User: What chemical problem does a binder face on the DUF1259 domain-containing protein from Saccharopolyspora sp. ASAGF58?

Reply: The site spans a helix, strands and loops, with nonpolar side chains lying among amides and arginines. A binder has to cover the greasy parts while compensating any polar groups it takes away from water.

User: Here is the target: MGDPAHLAQVVRAALDATAIPPAAAAPAQQPAIDLDTAGIDNALGRRGSADGGIYRFTIARNDAAQDSGHVVPPGTGVNTALNFQPVGGGRAAINGDFVVTAPEVQNVIQALRRGEITWSNCTTNSLTDEPRLFYMHFWAVDNAVALAKALRTAVDATNAKPAQ

And here is the starting minibinder, 89 residues long: SRRRRRRLRRRRLRIIRRAKELLREEFGDEFGGFDNLEEYSEDDEEDAETLYETLQVYEEMLEYEEQADQLRALKEEAAEIFEEYEALN

Backbone model:
Amino acid sequence: MGDPAHLAQVVRAALDATAIPPAAAAPAQQPAIDLDTAGIDNALGRRGSADGGIYRFTIARNDAAQDSGHVVPPGTGVNTALNFQPVGGGRAAINGDFVVTAPEVQNVIQALRRGEITWSNCTTNSLTDEPRLFYMHFWAVDNAVALAKALRTAVDATNAKPAQ
Amino acid sequence: SRRRRRRLRRRRLRIIRRAKELLREEFGDEFGGFDNLEEYSEDDEEDAETLYETLQVYEEMLEYEEQADQLRALKEEAAEIFEEYEALN
Repeated sequence: MGDPAHLAQVVRAALDATAIPPAAAAPAQQPAIDLDTAGIDNALGRRGSADGGIYRFTIARNDAAQDSGHVVPPGTGVNTALNFQPVGGGRAAINGDFVVTAPEVQNVIQALRRGEITWSNCTTNSLTDEPRLFYMHFWAVDNAVALAKALRTAVDATNAKPAQ
Repeated sequence: SRRRRRRLRRRRLRIIRRAKELLREEFGDEFGGFDNLEEYSEDDEEDAETLYETLQVYEEMLEYEEQADQLRALKEEAAEIFEEYEALN
């Protein structure tokens, strides 16, 4: 069961992650990420990238590019997205979306709950029904490497492209 | 107690079977989205909680109200099972 106090804390963390307006010009240089990015990368088995003080991962699915005849817009929701915003002391406010098929849902939920990560369903993000893809939006605030380990298990439960 | 835990496990498996039937109508005959919950686990309470949360997600994914209503009823049964495990642990 969702704890109302826990949900309020998670909503606040998600709002913090989205509080930075894009209206200002992006910094000319990427600010240093105040996180153990090597530890996060090792836990996820992938390299992230810094973007405006946030450490991001974009993970494609093996089956999303097979939508014949459709153009997938840049920055689409067909990719799983993980965002780590530093909040000090090796902690991150994370948010993002898992792009999942229906059979993948239970294993992703189990991984997220074991990591104490909150999620919600969002609207479908697919331009096709084969496979039907759904968003699971997620957020949490905790030690960044611990969250990365939990997120790794969730990513592995999806048809994610292998890391390159 | 062992007898009570075994009864709760049988109820959980029945819920999973019914949910799969509903979900296969929408997502195909080979739907197998409950595999972890059908196997024996040392943490029956966690499995019951995962079942409840999984059914909640699937309820939101279904297009047709009748199927969603049936899944919601299974979700409510799963909540009862989770509450009973909490009382036992």

How do they meet?

Reply: Every structure and outcome here comes from prediction, with no binding measured. The binder's second helix lies against target V105, Q106, I109 and R113. Binder F27, F31, Y58 and M61 gather around target A102 and F134, while binder glutamates pair with target R113, R114 and R132. This design is the first incumbent, the best so far, on which each candidate is built and against which it is judged.

User: What happens with T to D at position 50 and V to Y at position 57 of the binder?

Reply: The candidate ranks lower. Binder T50 hydrogen-bonds to target R113 and touches Q110, while binder V57 rests on target V105 and I109. Tyrosine may be too bulky there, but the candidate has no reliable pose, so either substitution could be responsible.

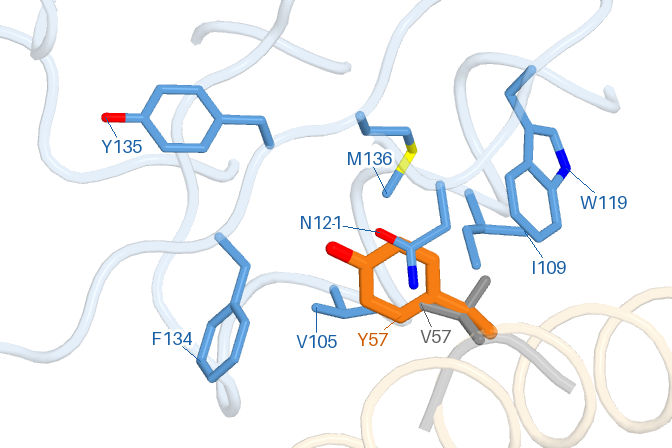
V to Y at position 57 near target V105, I109 and F134, with the old side chain gray, the new one orange and target residues blue. In every panel, a dashed line is a polar contact in that particular model; the discussion ignores those that don't recur across predictions.

User: What about G to Y at position 33 and E to P at position 83?

Reply: These are expected to hurt, and the binder's placement becomes uncertain. Its G33 sits in a loop grazing target P103 and Q106, and its E83 lies in the third helix without lasting target contact. Tyrosine could restrict the loop, or proline could disrupt the helix.

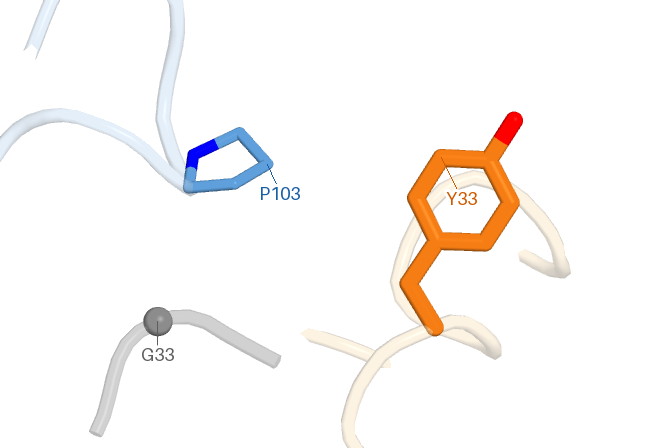
G to Y at position 33, overlaid on the earlier pose beside target P103.

User: And E to D at position 60 with E to L at position 63?

Reply: The ranking is essentially unchanged, so the incumbent stays. Shortening binder loop residue 60 loses a hydrogen bond to target N121, and leucine at 63 cannot keep the salt bridge to target R132. Neither link appears essential.

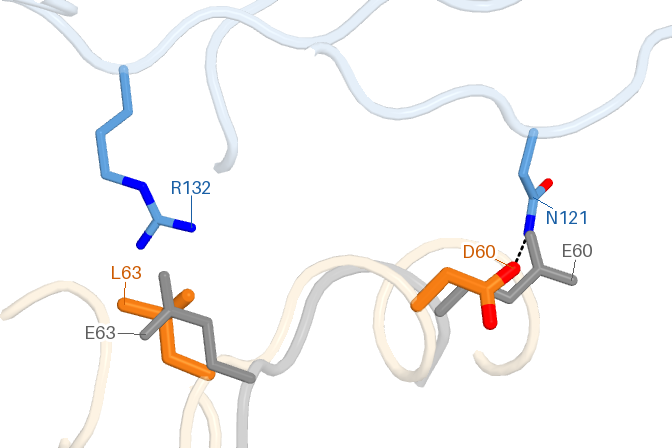
E to D at position 60 and E to L at position 63, with target N121 and R132.

User: How do L to G at position 37 and T to M at position 54 fare?

Reply: They give a poorer predicted binder. In the incumbent, loop residue L37 and helix residue T54 both lean on target Q106. Glycine removes one side chain and methionine may crowd the other spot, though no dependable pose emerges to show this.

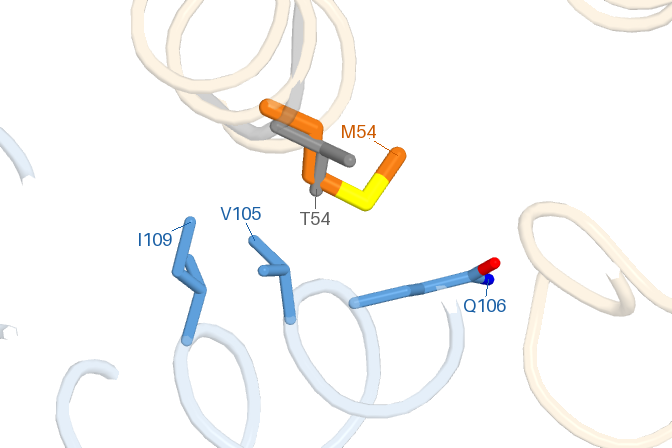
T to M at position 54, near target V105, Q106 and I109.

User: Suppose we take F to N at position 34 and E to H at position 60?

Reply: That ranks lower, with no convincing placement. Binder F34 only brushes target Q106, and binder E60 hydrogen-bonds to target N121. Since aspartate gives up that bond harmlessly, the cause may be histidine's ring or the loop's loss of a hydrophobic residue at 34.

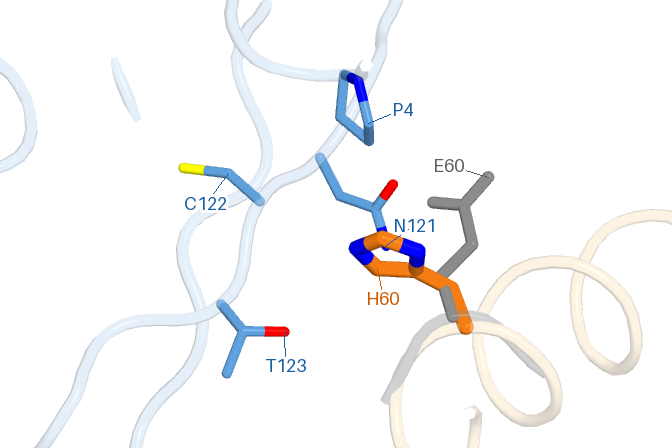
E to H at position 60, near target N121, C122 and T123.

User: What of D to E at position 35 and F to V at position 82?

Reply: The candidate ranks about level and is not kept. Either acid at binder loop position 35 just skims target Q106, and position 82 stays off the interface. Elsewhere, binder E53 gains packing against target R113, while binder E63 loses its salt bridge.

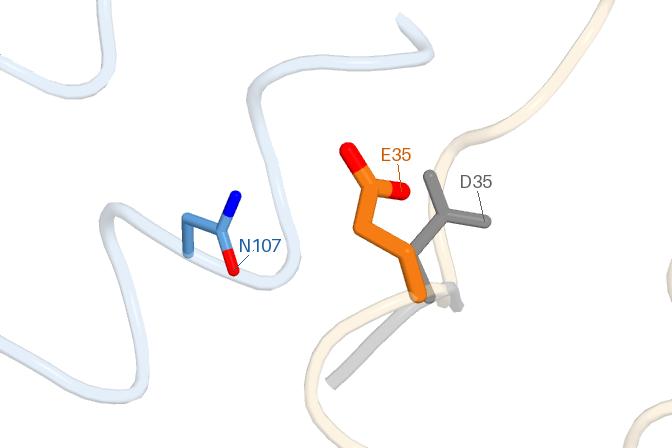
D to E at position 35, beside target N107.

User: How about E to L at position 49 and T to S at position 54?

Reply: This is a far better predicted binder and becomes the incumbent. Binder L49 gives up a salt bridge to target R113 but still lies against it, plausibly suiting the arginine's hydrocarbon stem while binder E46 and E53 balance its charge. The smaller S54 still meets target Q106, which now packs against binder F34 instead of L37. Credit cannot be divided between the substitutions.

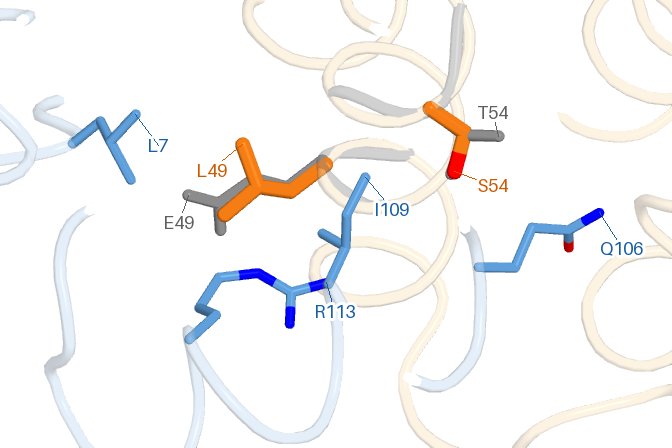
E to L at position 49 and T to S at position 54, with target Q106, I109 and R113.

User: What do F to I at position 27 and E to K at position 46 do?

Reply: They are expected to hurt greatly, and no trustworthy pose results. Binder F27, in the first helix, covers target A102, R132 and F134, while binder E46 pairs with target R113 and R114. Isoleucine lacks the broad ring, and lysine would put positive charge beside two arginines, so both are suspects.

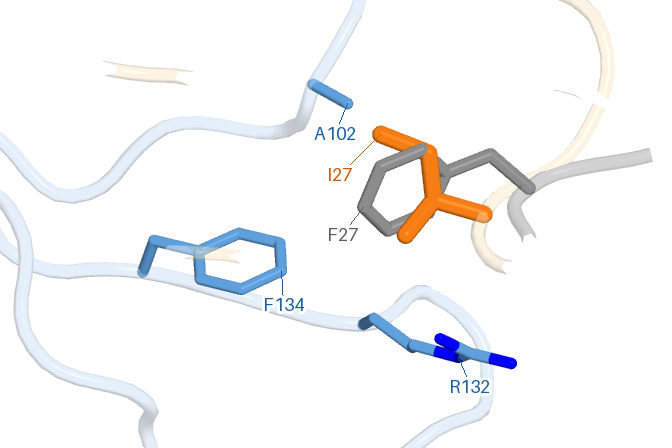
F to I at position 27, overlaid on the earlier pose near target A102, R132 and F134.

User: And L to V at position 49 with F to W at position 82?

Reply: Their predicted effect is neutral, leaving the incumbent in place. Binder V49 still rests on target R113, suggesting that a smaller aliphatic group suffices, and W82 makes no stable target contact. Binder V57 adds a backbone hydrogen bond to target N121 without evident benefit.

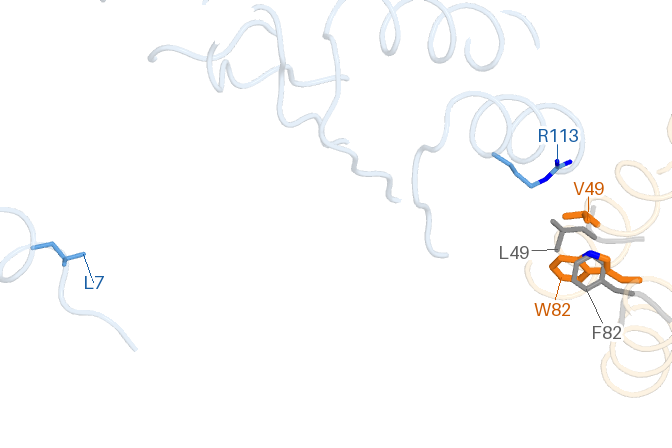
L to V at position 49 and F to W at position 82, with target L7 and R113.

User: Where do F to L at position 34 and N to D at position 36 land?

Reply: They rank higher, and both carry forward. Binder L34 keeps the backbone hydrogen bond to target Q106, while packing on that residue passes back to binder L37. Binder D36 hydrogen-bonds to target N107 as asparagine does. The loop may settle better, but binder E53 and V57 lose target I109, and the contacts don't clearly explain the gain.

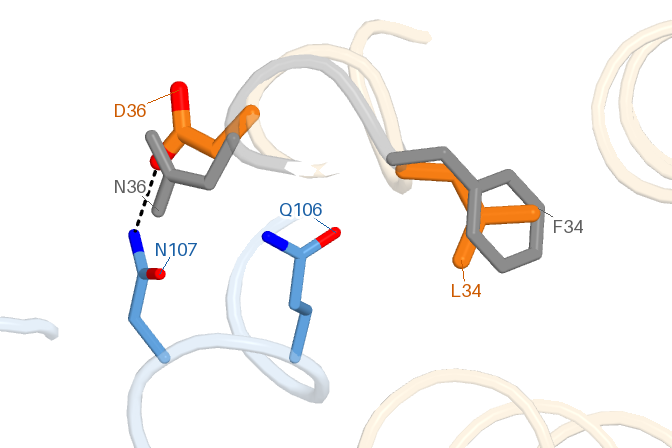
F to L at position 34 and N to D at position 36, with target Q106 and N107.

User: What about F to I at position 31 and M to L at position 61?

Reply: The result is a much poorer predicted binder. Binder F31 covers target A102 and P103, whereas isoleucine only grazes P103. Binder M61 reaches target A102, V105, C122 and F134, but leucine retains only F134. Branched side chains may fit these loop positions badly, though neither is tested alone.

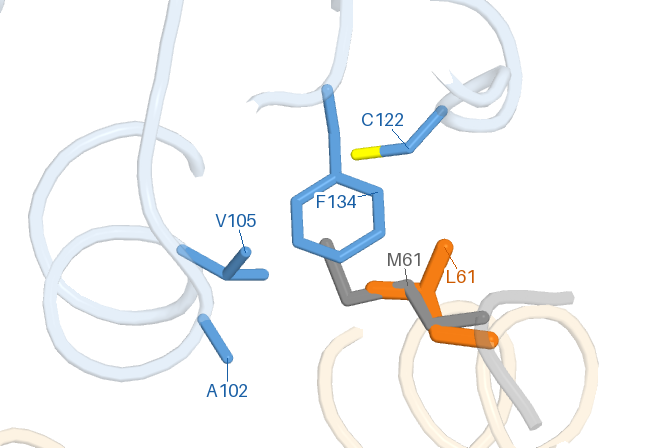
M to L at position 61, near target A102, V105, C122 and F134.

User: How about E to D at position 26 and E to T at position 60?

Reply: The ranking hardly moves, and the incumbent remains. Binder D26 still reaches target R132 from the first helix to form a salt bridge. Binder T60 has only slight contact with target N121, so a short side chain again seems tolerated there.

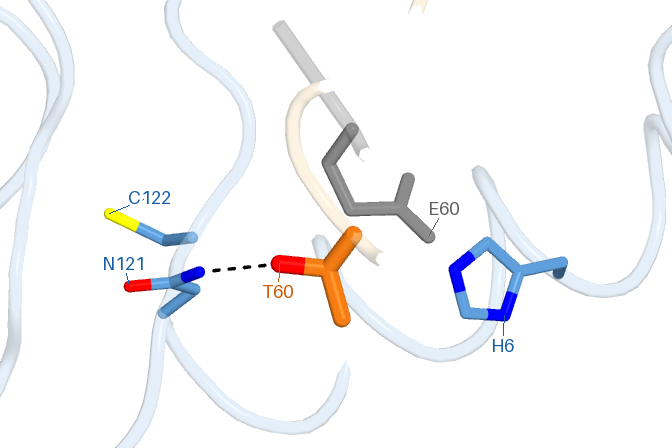
E to T at position 60, near target N121 and C122.

User: And L to Y at position 49 with S to L at position 54?

Reply: That candidate ranks far lower. Binder Y49 still lies on target R113, and L54 packs more fully against target Q106 and I109. However, binder D36, L37 and E46 lose their links to target N107, Q106 and R114, respectively. Added bulk may displace neighboring contacts, consistent with the earlier methionine at 54.

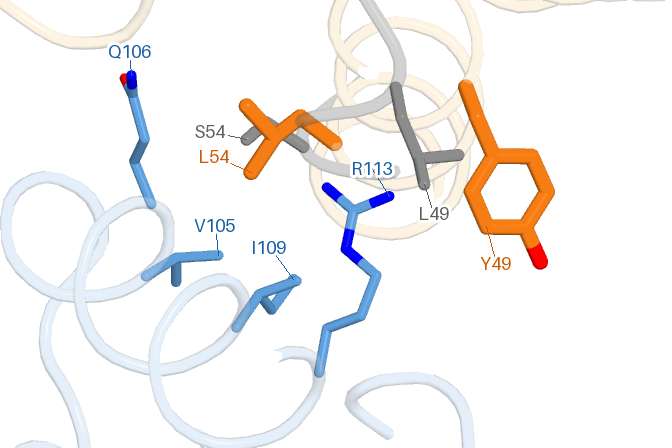
L to Y at position 49 and S to L at position 54, with target Q106, I109 and R113.

User: What comes of E to Q at position 60 and M to G at position 61?

Reply: They are expected to help, giving a new incumbent. Binder Q60 extends its packing from target N121 to F134 and Y135 and hydrogen-bonds to the Y135 backbone. G61 surrenders methionine's packing but may give glutamine room to reach the strand, which leucine would not. Binder S54 gains a hydrogen bond to target Q106, while binder E26, F27 and F31 each lose a contact. The pair may work only together.

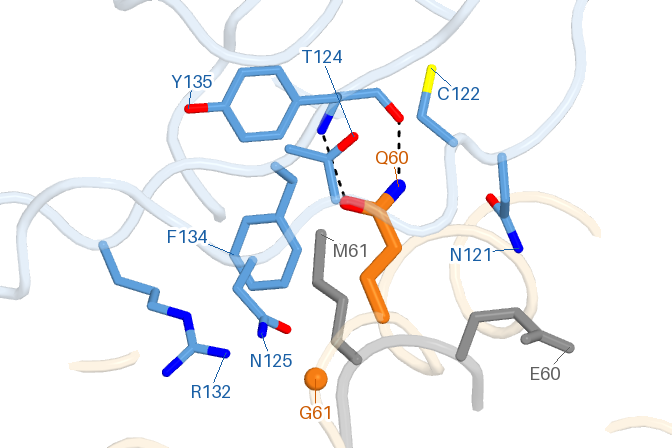
E to Q at position 60 and M to G at position 61, with target N121, F134 and Y135.

User: What about L to Q at position 37 and Y to V at position 58?

Reply: This is a far poorer predicted binder, with no credible pose. Binder Y58 packs against target A102, V105 and F134 and hydrogen-bonds to Q106 and the A102 backbone. Valine has neither the ring nor the hydroxyl, although replacing binder L37 beside target Q106 may also contribute.

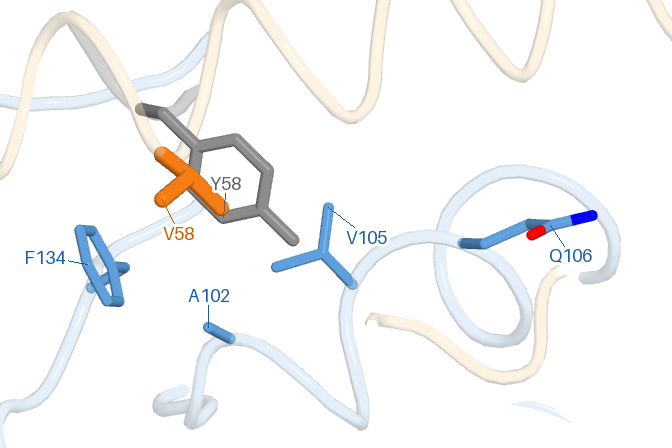
Y to V at position 58, near target A102, V105, Q106 and F134.

User: How do E to D at position 46 and T to I at position 50 compare?

Reply: They rank lower. Binder D46 keeps the charge but appears too short for the salt bridges to target R113 and R114. Binder I50 still touches target Q106, yet has no hydroxyl to bond with R113. Either loss could matter.

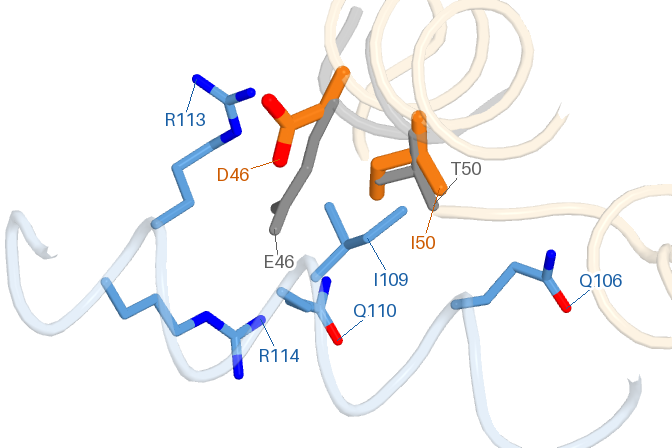
E to D at position 46 and T to I at position 50, with target Q106, R113 and R114.

User: And L to I at position 37 with T to A at position 50?

Reply: These are expected to hurt badly, leaving the pose unresolved. Alanine removes the binder hydroxyl that bonds to target R113, and isoleucine reshapes the loop's contact with target Q106. Every replacement at either position accompanies a decline, though always alongside another substitution.

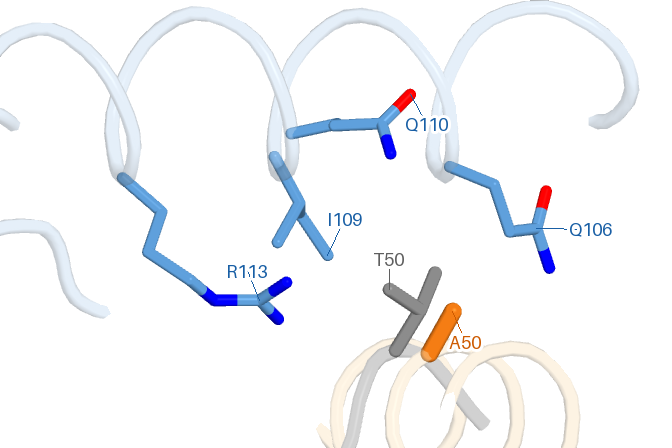
T to A at position 50, near target Q106, Q110 and R113.

User: Which design is best overall?

Reply: The incumbent carrying L34, D36, L49, S54, Q60 and G61, which ranks far above the start and has a confidently predicted interface: SRRRRRRLRRRRLRIIRRAKELLREEFGDEFGGLDDLEEYSEDDEEDALTLYESLQVYEQGLEYEEQADQLRALKEEAAEIFEEYEALN

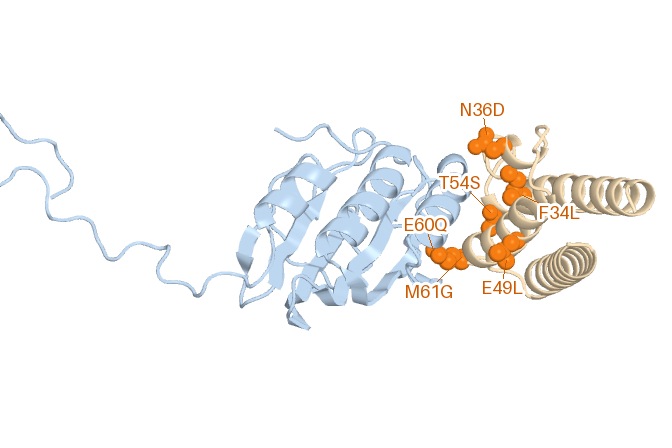
The final complex, with the target pale blue, the binder pale orange and side chains that differ from the start as orange spheres.

User: So what does this target want from a binder?

Reply: The predictions favor aromatic rings at binder positions 27, 31 and 58 over the patch around target A102 and F134, with V57 against target V105, W119 and M136. Around target R113 and R114, they favor glutamates at binder 46 and 53, threonine's hydroxyl at 50 and leucine or valine at 49. Target Q106 suits a small serine at binder 54, leucine at 37 and a backbone hydrogen bond from 34. Binder Q60, paired with G61, reaches the target strand at Y135.

They disfavor bulk at binder 54 or 57, a shortened or positive side chain at 46, and removal of those rings or the hydroxyl at 50. Salt bridges to target R132 appear dispensable. Because substitutions come in pairs, each single-position preference remains an inference.